# Sequence changes in a minibinder against a TfoX family protein

The surface covered by the binder spanned several β-strands, their loops and an adjoining helical face of the target, a TfoX family protein from Hyphomicrobiales. Much of it was hydrophobic, with charged side chains scattered around it. All structures were computed, and the effect of each change was inferred from how a prediction model rated the interface, not from experiment.

Target sequence: MFGGAGVYCDGLMFGLVAGEVLYFRVDAGNGAAFAAEGLEPFTYQARGRDVVLPYRRVPERLFDDPDEMTAWAREALAAARRAAARRRPRHGRSRP

Starting design, an 88-residue minibinder: MSLIEFLARVEEALPRVSDGLIVIAFDPDGKNAYRVFRRDKKDPSSIKYYYAEQDGDKLVITSEKGESREFTVKSEEEAFEAFSKVVQ

The predicted pose of the binder on its target:
């Protein structure tokens, strides 16, 4: 068994690699494109339970199109930034 | 998946996502390892990149020219801070 990889921009994760598959962060802002192509979410098992993370498999065609890969990756970073803006950093909590 | 295979498939795209610091974190053989990328601000077609490994609290960051810098880090956050200092 070999480990996966995390993909970060300025310390914020927007992609991950597991099982030789690249996944991008998704939310309501970019998720429709993934759902339209039937791209599966990333899941893993922890303590006997399936954990589903807000990441979805990227289309294989993106690996042959750097411009489109860049565009999808930018949307994933935007999704990660939206999630971070709703969450406080690890030392802080939501404020009123 | 090997980091080399992954990089070969996305090398043109990832550095173009942002002017920010791109880091791929992975753990070969139980050690933390990193590939760190940034577009060269003086030549946007050029990518600066570094490799780093962490053994215990010791993080060693090596440039593509083979020059190395060492940091003591106790968290992933501190490792990312070290990358920011090295990759300008």
């Amino acid at each position: 068994m070999f480990g996966g990889a995390g993909v970060y921009c300025d310390g914020l994760m927007f992609g991950l690699v597991a099982g030789e598959v690249l996944y991008f962060r998704v939310d309501a802002g970019n998720g429709a494109a993934f759902a339209a192509e039937g791209l599966e979410p990333f899941t893993y098992q922890a303590r006997g339970r399936d954990v589903v993370l807000p990441y979805r498999r990227v289309p294989e065609r993106l690996f042959d199109d750097p411009d489109e890969m860049t565009a999808w990756a930018r949307e994933a970073l935007a999704a990660a930034r939206r999630a971070a803006a709703r969450r406080r950093p690890r030392h802080g909590r939501s404020r009123p | 998946m090997s980091l080399i295979e992954f990089l070969a498939r996305v090398e043109e795209a990832l550095p173009r996502v942002s002017d920010g610091l791109i880091v791929i974190a992975f753990d070969p053989d139980g050690k933390n390892a990193y590939r760190v990328f940034r577009r060269d601000k003086k030549d946007p077609s050029s990518i600066k990149y570094y490799y780093a490994e962490q053994d215990g609290d010791k993080l060693v960051i090596t440039s593509e020219k083979g020059e190395s810098r060492e940091f003591t880090v106790k968290s992933e956050e501190e490792a990312f801070e070290a990358f920011s200092k090295v990759v300008q």

Each variant was made from, and compared with, the best design up to that point, termed the baseline. All changes were in the binder.

## V10R and L14A

Binder V10 rested against the target's F63, and binder L14 against its V7 and F14. Together, V10R and L14A were predicted to diminish binding greatly. The variant could not be placed reliably on the target. Adding a charge and shortening a leucine probably both disturbed hydrophobic packing, though their effects were not separated.

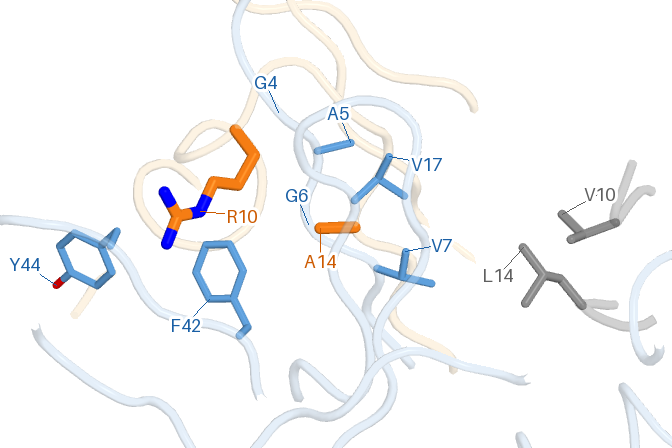
V10R and L14A laid onto the earlier pose, with old side chains gray, new ones orange and target residues, including V7, V17 and F42, blue. These views use one predicted model apiece and draw its polar contacts as dashes; the text counts only contacts that most of the models share.

## M1E, V10G, R16M and D27A

On the target, binder M1 touched E20, V10 touched F63 and D27 grazed G4, while R16 formed a salt bridge with D67 and a backbone hydrogen bond to R74. Predicted binding fell sharply with these changes, and no dependable pose emerged. Glycine at position 10 was a plausible cause, since it removes a nonpolar side chain and destabilizes helices.

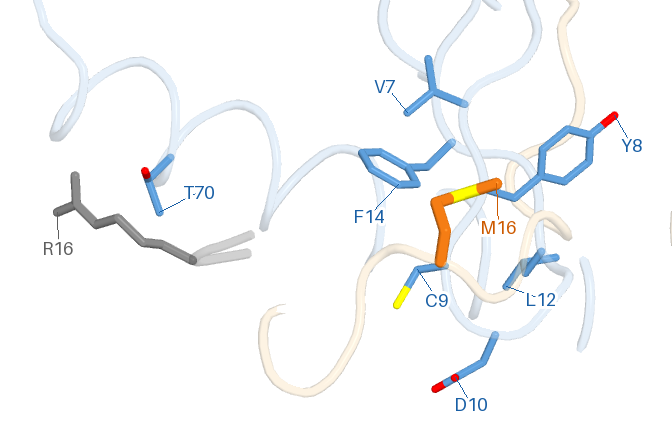
R16M laid onto the earlier pose, with target residues including C9, F14 and T70.

## N32P and D57E

Binder N32 and D57 lay in loops, without lasting target contact. The pair N32P and D57E was predicted to boost binding and became the baseline. Neither new residue engaged the target, so the contacts did not explain the gain.

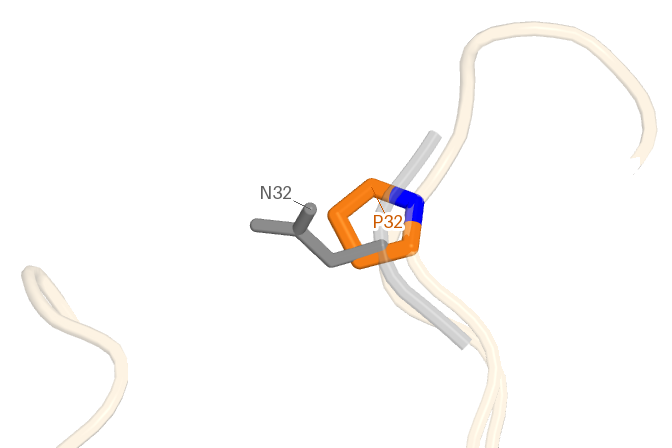
N32P, with no target residue close enough to be drawn.

## L21F and E76D

The backbone of binder L21 was hydrogen-bonded to the target's D10, and E76, in the binder's second helix, brushed the target's Y8. The changes were predicted to diminish binding. F21 kept the hydrogen bonds and also leaned on D10, and binder R16 settled against the target's D67, but the shorter D76 lost touch with Y8. An aromatic ring may have been a poor neighbour for the acidic D10, or aspartate may have weakened the helix.

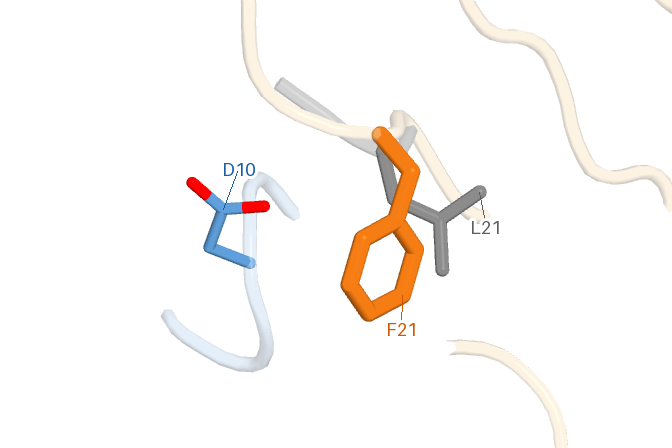
L21F beside target D10.

## L3N, R9Y, R16G and A25L

Binder L3, R16 and A25 made backbone hydrogen bonds to the target's E20, R74 and G6, respectively. R16 also paired with the target's D67, and R9 lay against its F63. A large loss of predicted binding followed, and the variant's position was uncertain. Leucine may have crowded the paired strands at position 25, although any of the changes could have contributed.

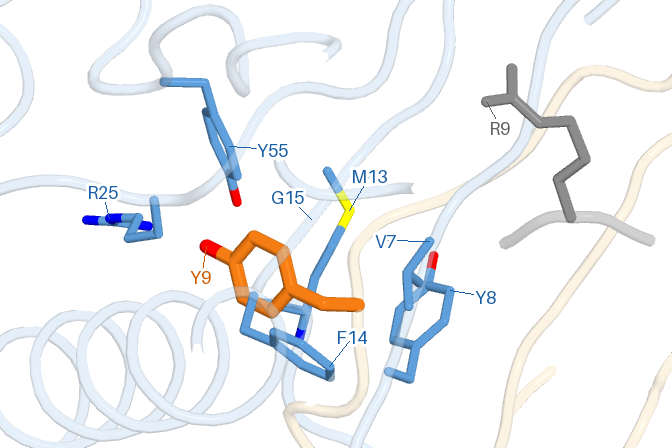
R9Y laid onto the earlier pose, with target residues including Y8, F14 and Y55.

## L7Y, V17K, V23Y and A25S

Binder L7 contacted the target's A5 and V17, while the binder's own V17 sat against the target's A73 and R74. Binder V23 and A25 paired through their backbones with the target's Y8 and G6. This combination was predicted to diminish binding severely, leaving no credible pose. The tyrosines may have been too large, and lysine would have brought positive charge close to R74.

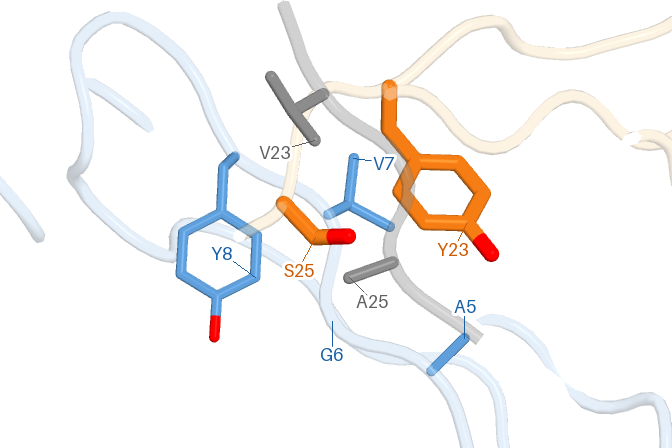
V23Y and A25S with target A5, G6, V7 and Y8.

## S18M, L21I, I24Q and F26V

On the target, binder S18 grazed C9, L77 and R81, L21 hydrogen-bonded to D10, I24 skimmed A5 to V7, and F26 covered A5. The variant was predicted to bind far more weakly. M18 nestled among the target's C9, F14, A73 and L77, and I21 kept its hydrogen bonds, but Q24 and V26 made only glancing contact. The binder shifted, losing contacts with the target's M69, A73 and R74. The methionine's new packing apparently did not offset the losses elsewhere.

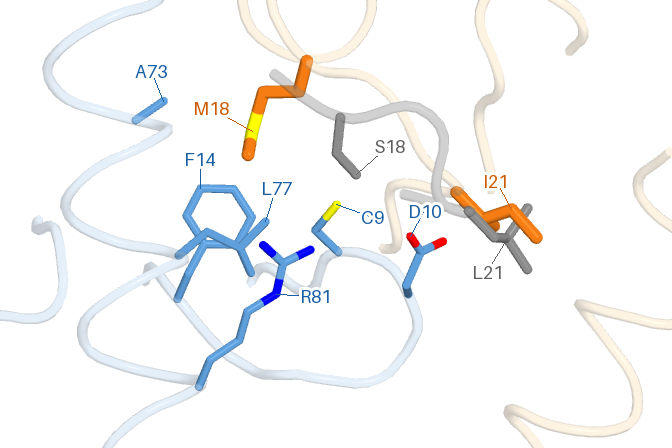
S18M and L21I with target C9, D10, F14, A73, L77 and R81.

## R16F, I22M, D27E and E76R

Binder R16 bonded to the target's D67 and R74, and I22 touched its C9. Binder D27 only skirted the target's M1 and G4, as E76 did its Y8. These changes were predicted to boost binding and were carried forward as the baseline.

F16 gave up the salt bridge but retained the backbone bond to R74, and E27 remained peripheral. M22 reached the target's F14 as well as C9, R76 hydrogen-bonded to Y8, and binder A25 also came to rest against Y8. The longer side chains at 22 and 76 plausibly improved the fit, though no change was tested alone.

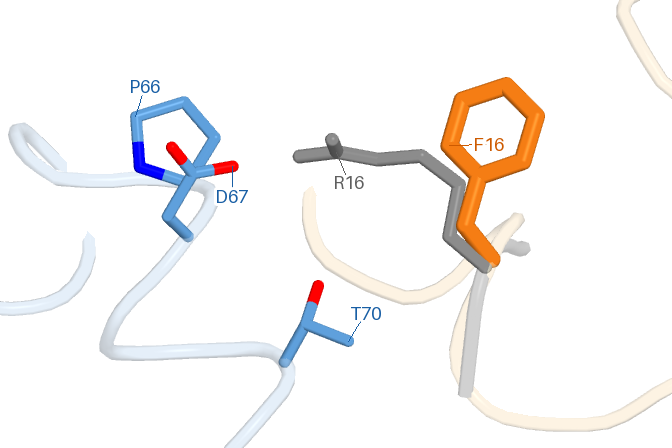
R16F with target P66, D67 and T70.

## L7R and F26V

Binder L7 and F26 both touched the target's A5, and L7 also met the target's V17. Substituting both was predicted to diminish binding markedly. V26 still reached A5, but R7 found no steady partner, and the binder shifted and lost backbone bonds to the target's E20 and R74. Arginine was probably ill suited to this nonpolar patch.

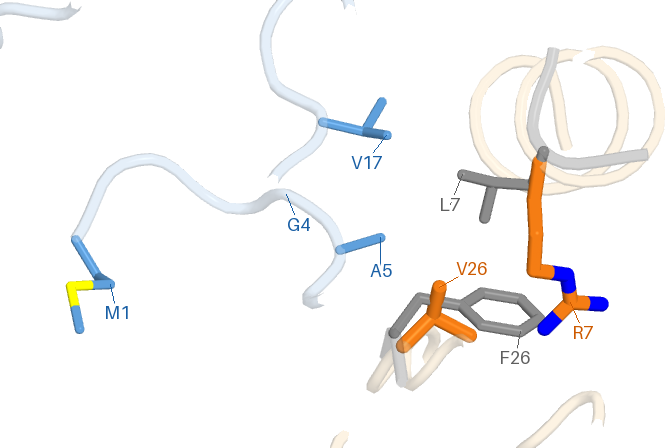
L7R and F26V with target M1, G4, A5 and V17.

## L3E, M22I, P28E and R76K

Binder L3 and R76 hydrogen-bonded to the target's E20 and Y8, M22 lay on its C9 and F14, and P28 had no regular partner. Predicted binding dropped steeply, and the binder adopted a different pose. E3 and K76 made no lasting contacts, I22 moved to the target's F63 and M69, and E28 bonded to the backbone of the target's D10 despite their like charges. Repulsion between E3 and E20 may have disfavored the original arrangement.

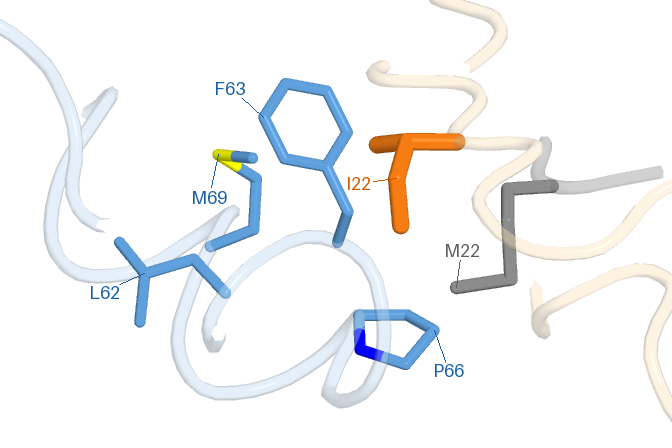
M22I, with the old binder laid onto the new pose, near target L62, F63, P66 and M69.

## F6Q, F26H, E27G and F80L

Binder F6 sat among the target's V17, E20, V21, L22 and F63. Binder F26 touched the target's A5, E27 grazed its G4, and F80 lay against its Y8 and G11. The set was predicted to diminish binding drastically, and no reliable complex was obtained. Exchanging phenylalanines for smaller or more polar residues probably removed too much hydrophobic surface.

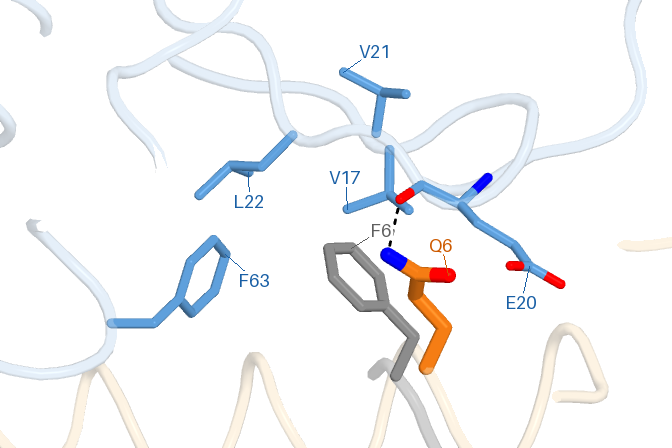
F6Q with target V17, E20, V21, L22 and F63.

## F16G, M22I, E77K and A82V

Binder F16 made a backbone bond to the target's R74 and M22 contacted its C9 and F14, whereas E77 and A82 did not engage it. Here the prediction was for diminished binding. G16 kept its bond, and K77 and V82 stayed uninvolved, but I22 only brushed the target's Y8 and C9. Neighbouring binder residues gained contacts, while L3 and V17 lost their backbone bonds to the target. Isoleucine's shorter reach, or glycine's flexibility, may have been responsible.

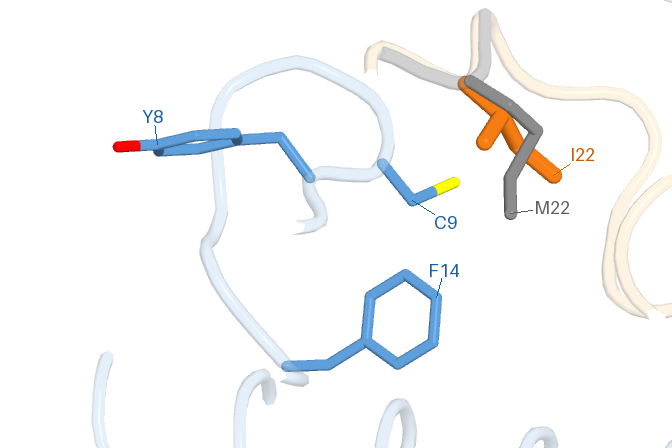
M22I with target Y8, C9 and F14.

## F6Y and E27A

Binder F6 occupied the patch around the target's L22 and F63, and E27 lay at the margin, near its G4. F6Y with E27A left predicted binding essentially unchanged, and the baseline was retained. Y6 preserved the ring's contacts and added a hydrogen bond to the backbone of L22, while A27 stayed marginal. The site thus appeared to accept either aromatic residue.

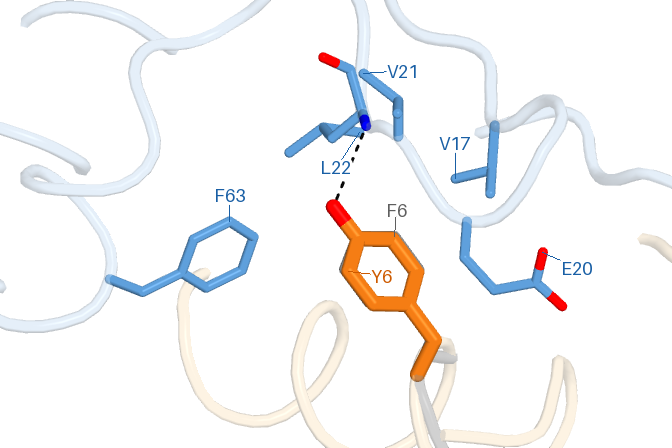
F6Y with target V17, E20, V21, L22 and F63.

## I4S, M22F, Y49R and E57G

Of these binder residues, only M22 steadily touched the target, at C9 and F14. The changes were predicted neither to boost nor to diminish binding appreciably, and were not kept. F22 maintained the same contacts and the other new residues made none, suggesting that a ring could stand in for methionine. Binder L3 lost its bond to the target's E20 without evident net cost.

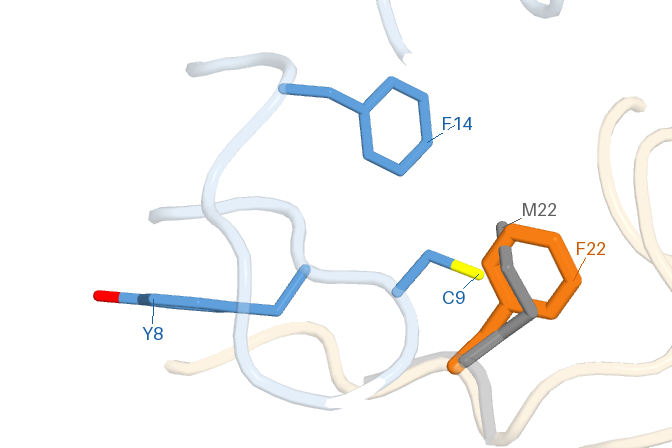
M22F with target Y8, C9 and F14.

## A25N and F26L

Binder A25 paired with the target's G6 and touched its Y8, and F26 covered its A5. With both replaced, predicted binding was much diminished. N25 kept the backbone bond but lost Y8, and L26 scarcely reached the target's G4 and A5. Binder F6 and L7 also lost contact with the target's L22 and V17, respectively, suggesting that a poorer fit along the strand unsettled the first helix.

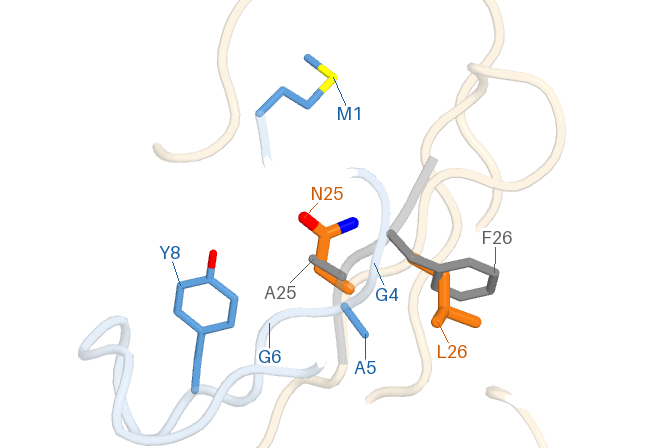
A25N and F26L with target M1, G4, A5, G6 and Y8.

## S2P, F6I, R9H and I24F

On the target, binder S2 brushed E20, F6 filled the patch around L22, R9 touched F63 and formed a salt bridge with E60, and I24 met V7. The variant was predicted to lose much of its binding and had no well-defined pose. Loss of the ring at 6, loss of the salt bridge and crowding at 24 were all possible causes.

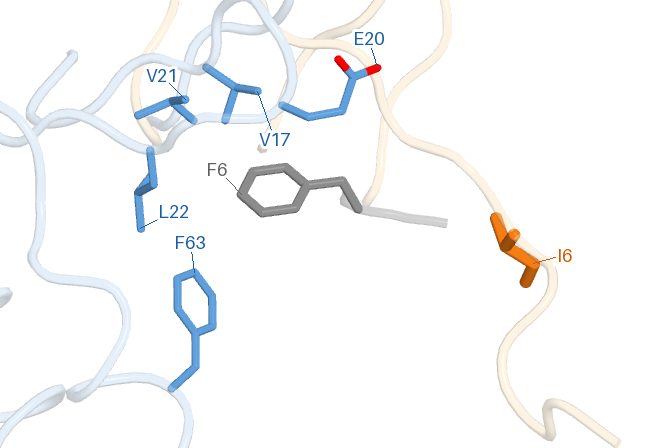
F6I laid onto the earlier pose, with target V17, E20, V21, L22 and F63.

## A13G and G20S

Binder A13 fitted against the target's F63 and M69, and G20 lightly touched its C9 and D10. Although small, these changes were predicted to diminish binding strongly. G13 lost its packing and made a backbone bond to the target's T70, while S20 hydrogen-bonded to its D10. The new bonds apparently could not compensate for the missing methyl group, or for losing a glycine that may have shaped the loop.

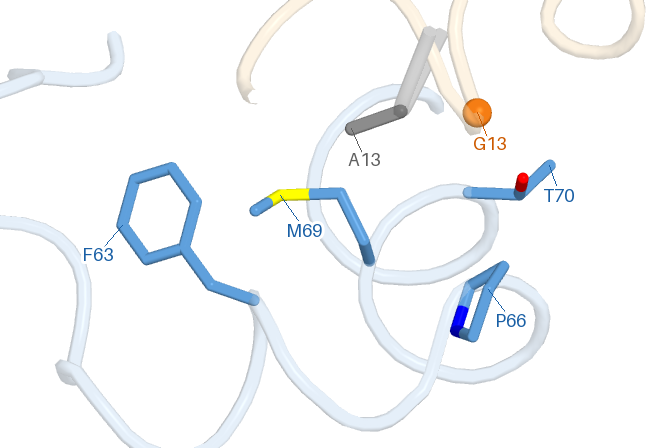
A13G with target F63, P66, M69 and T70.

## The resulting design and the target's preferences

The best design carried N32P, D57E, R16F, I22M, D27E and E76R. It had a confidently modelled interface and was predicted to bind far better than the starting design.

Final sequence: MSLIEFLARVEEALPFVSDGLMVIAFEPDGKPAYRVFRRDKKDPSSIKYYYAEQDGEKLVITSEKGESREFTVKSREEAFEAFSKVVQ

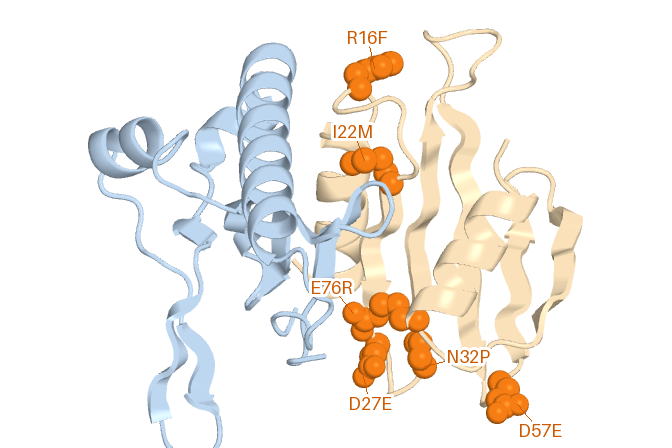
The final complex, with the target pale blue, the binder pale orange and side chains differing from the start as orange spheres.

The predictions favored a binder strand paired with the target's G6, Y8 and D10 through the backbones of residues 25, 23 and 21. Along it, they favored methionine or phenylalanine at 22 against the target's C9 and F14, isoleucine at 24, alanine at 25 and phenylalanine at 26. Binder R76 and F80 completed the contacts around the target's Y8.

On the binder's first helix, they favored an aromatic ring at 6 and nonpolar side chains at 7, 10 and 13, covering the target's V17, L22, F63 and M69, with R9 paired to its E60. The following loop held the target's R74 through backbone bonds, and a salt bridge to D67 appeared dispensable.

The predictions argued against charges in the nonpolar patches, glycine in the first helix, larger residues at 25 and smaller ones at 26, and extra hydrogen bonds did not make up for lost packing. Because changes always came in groups, these position-specific preferences remained inferences.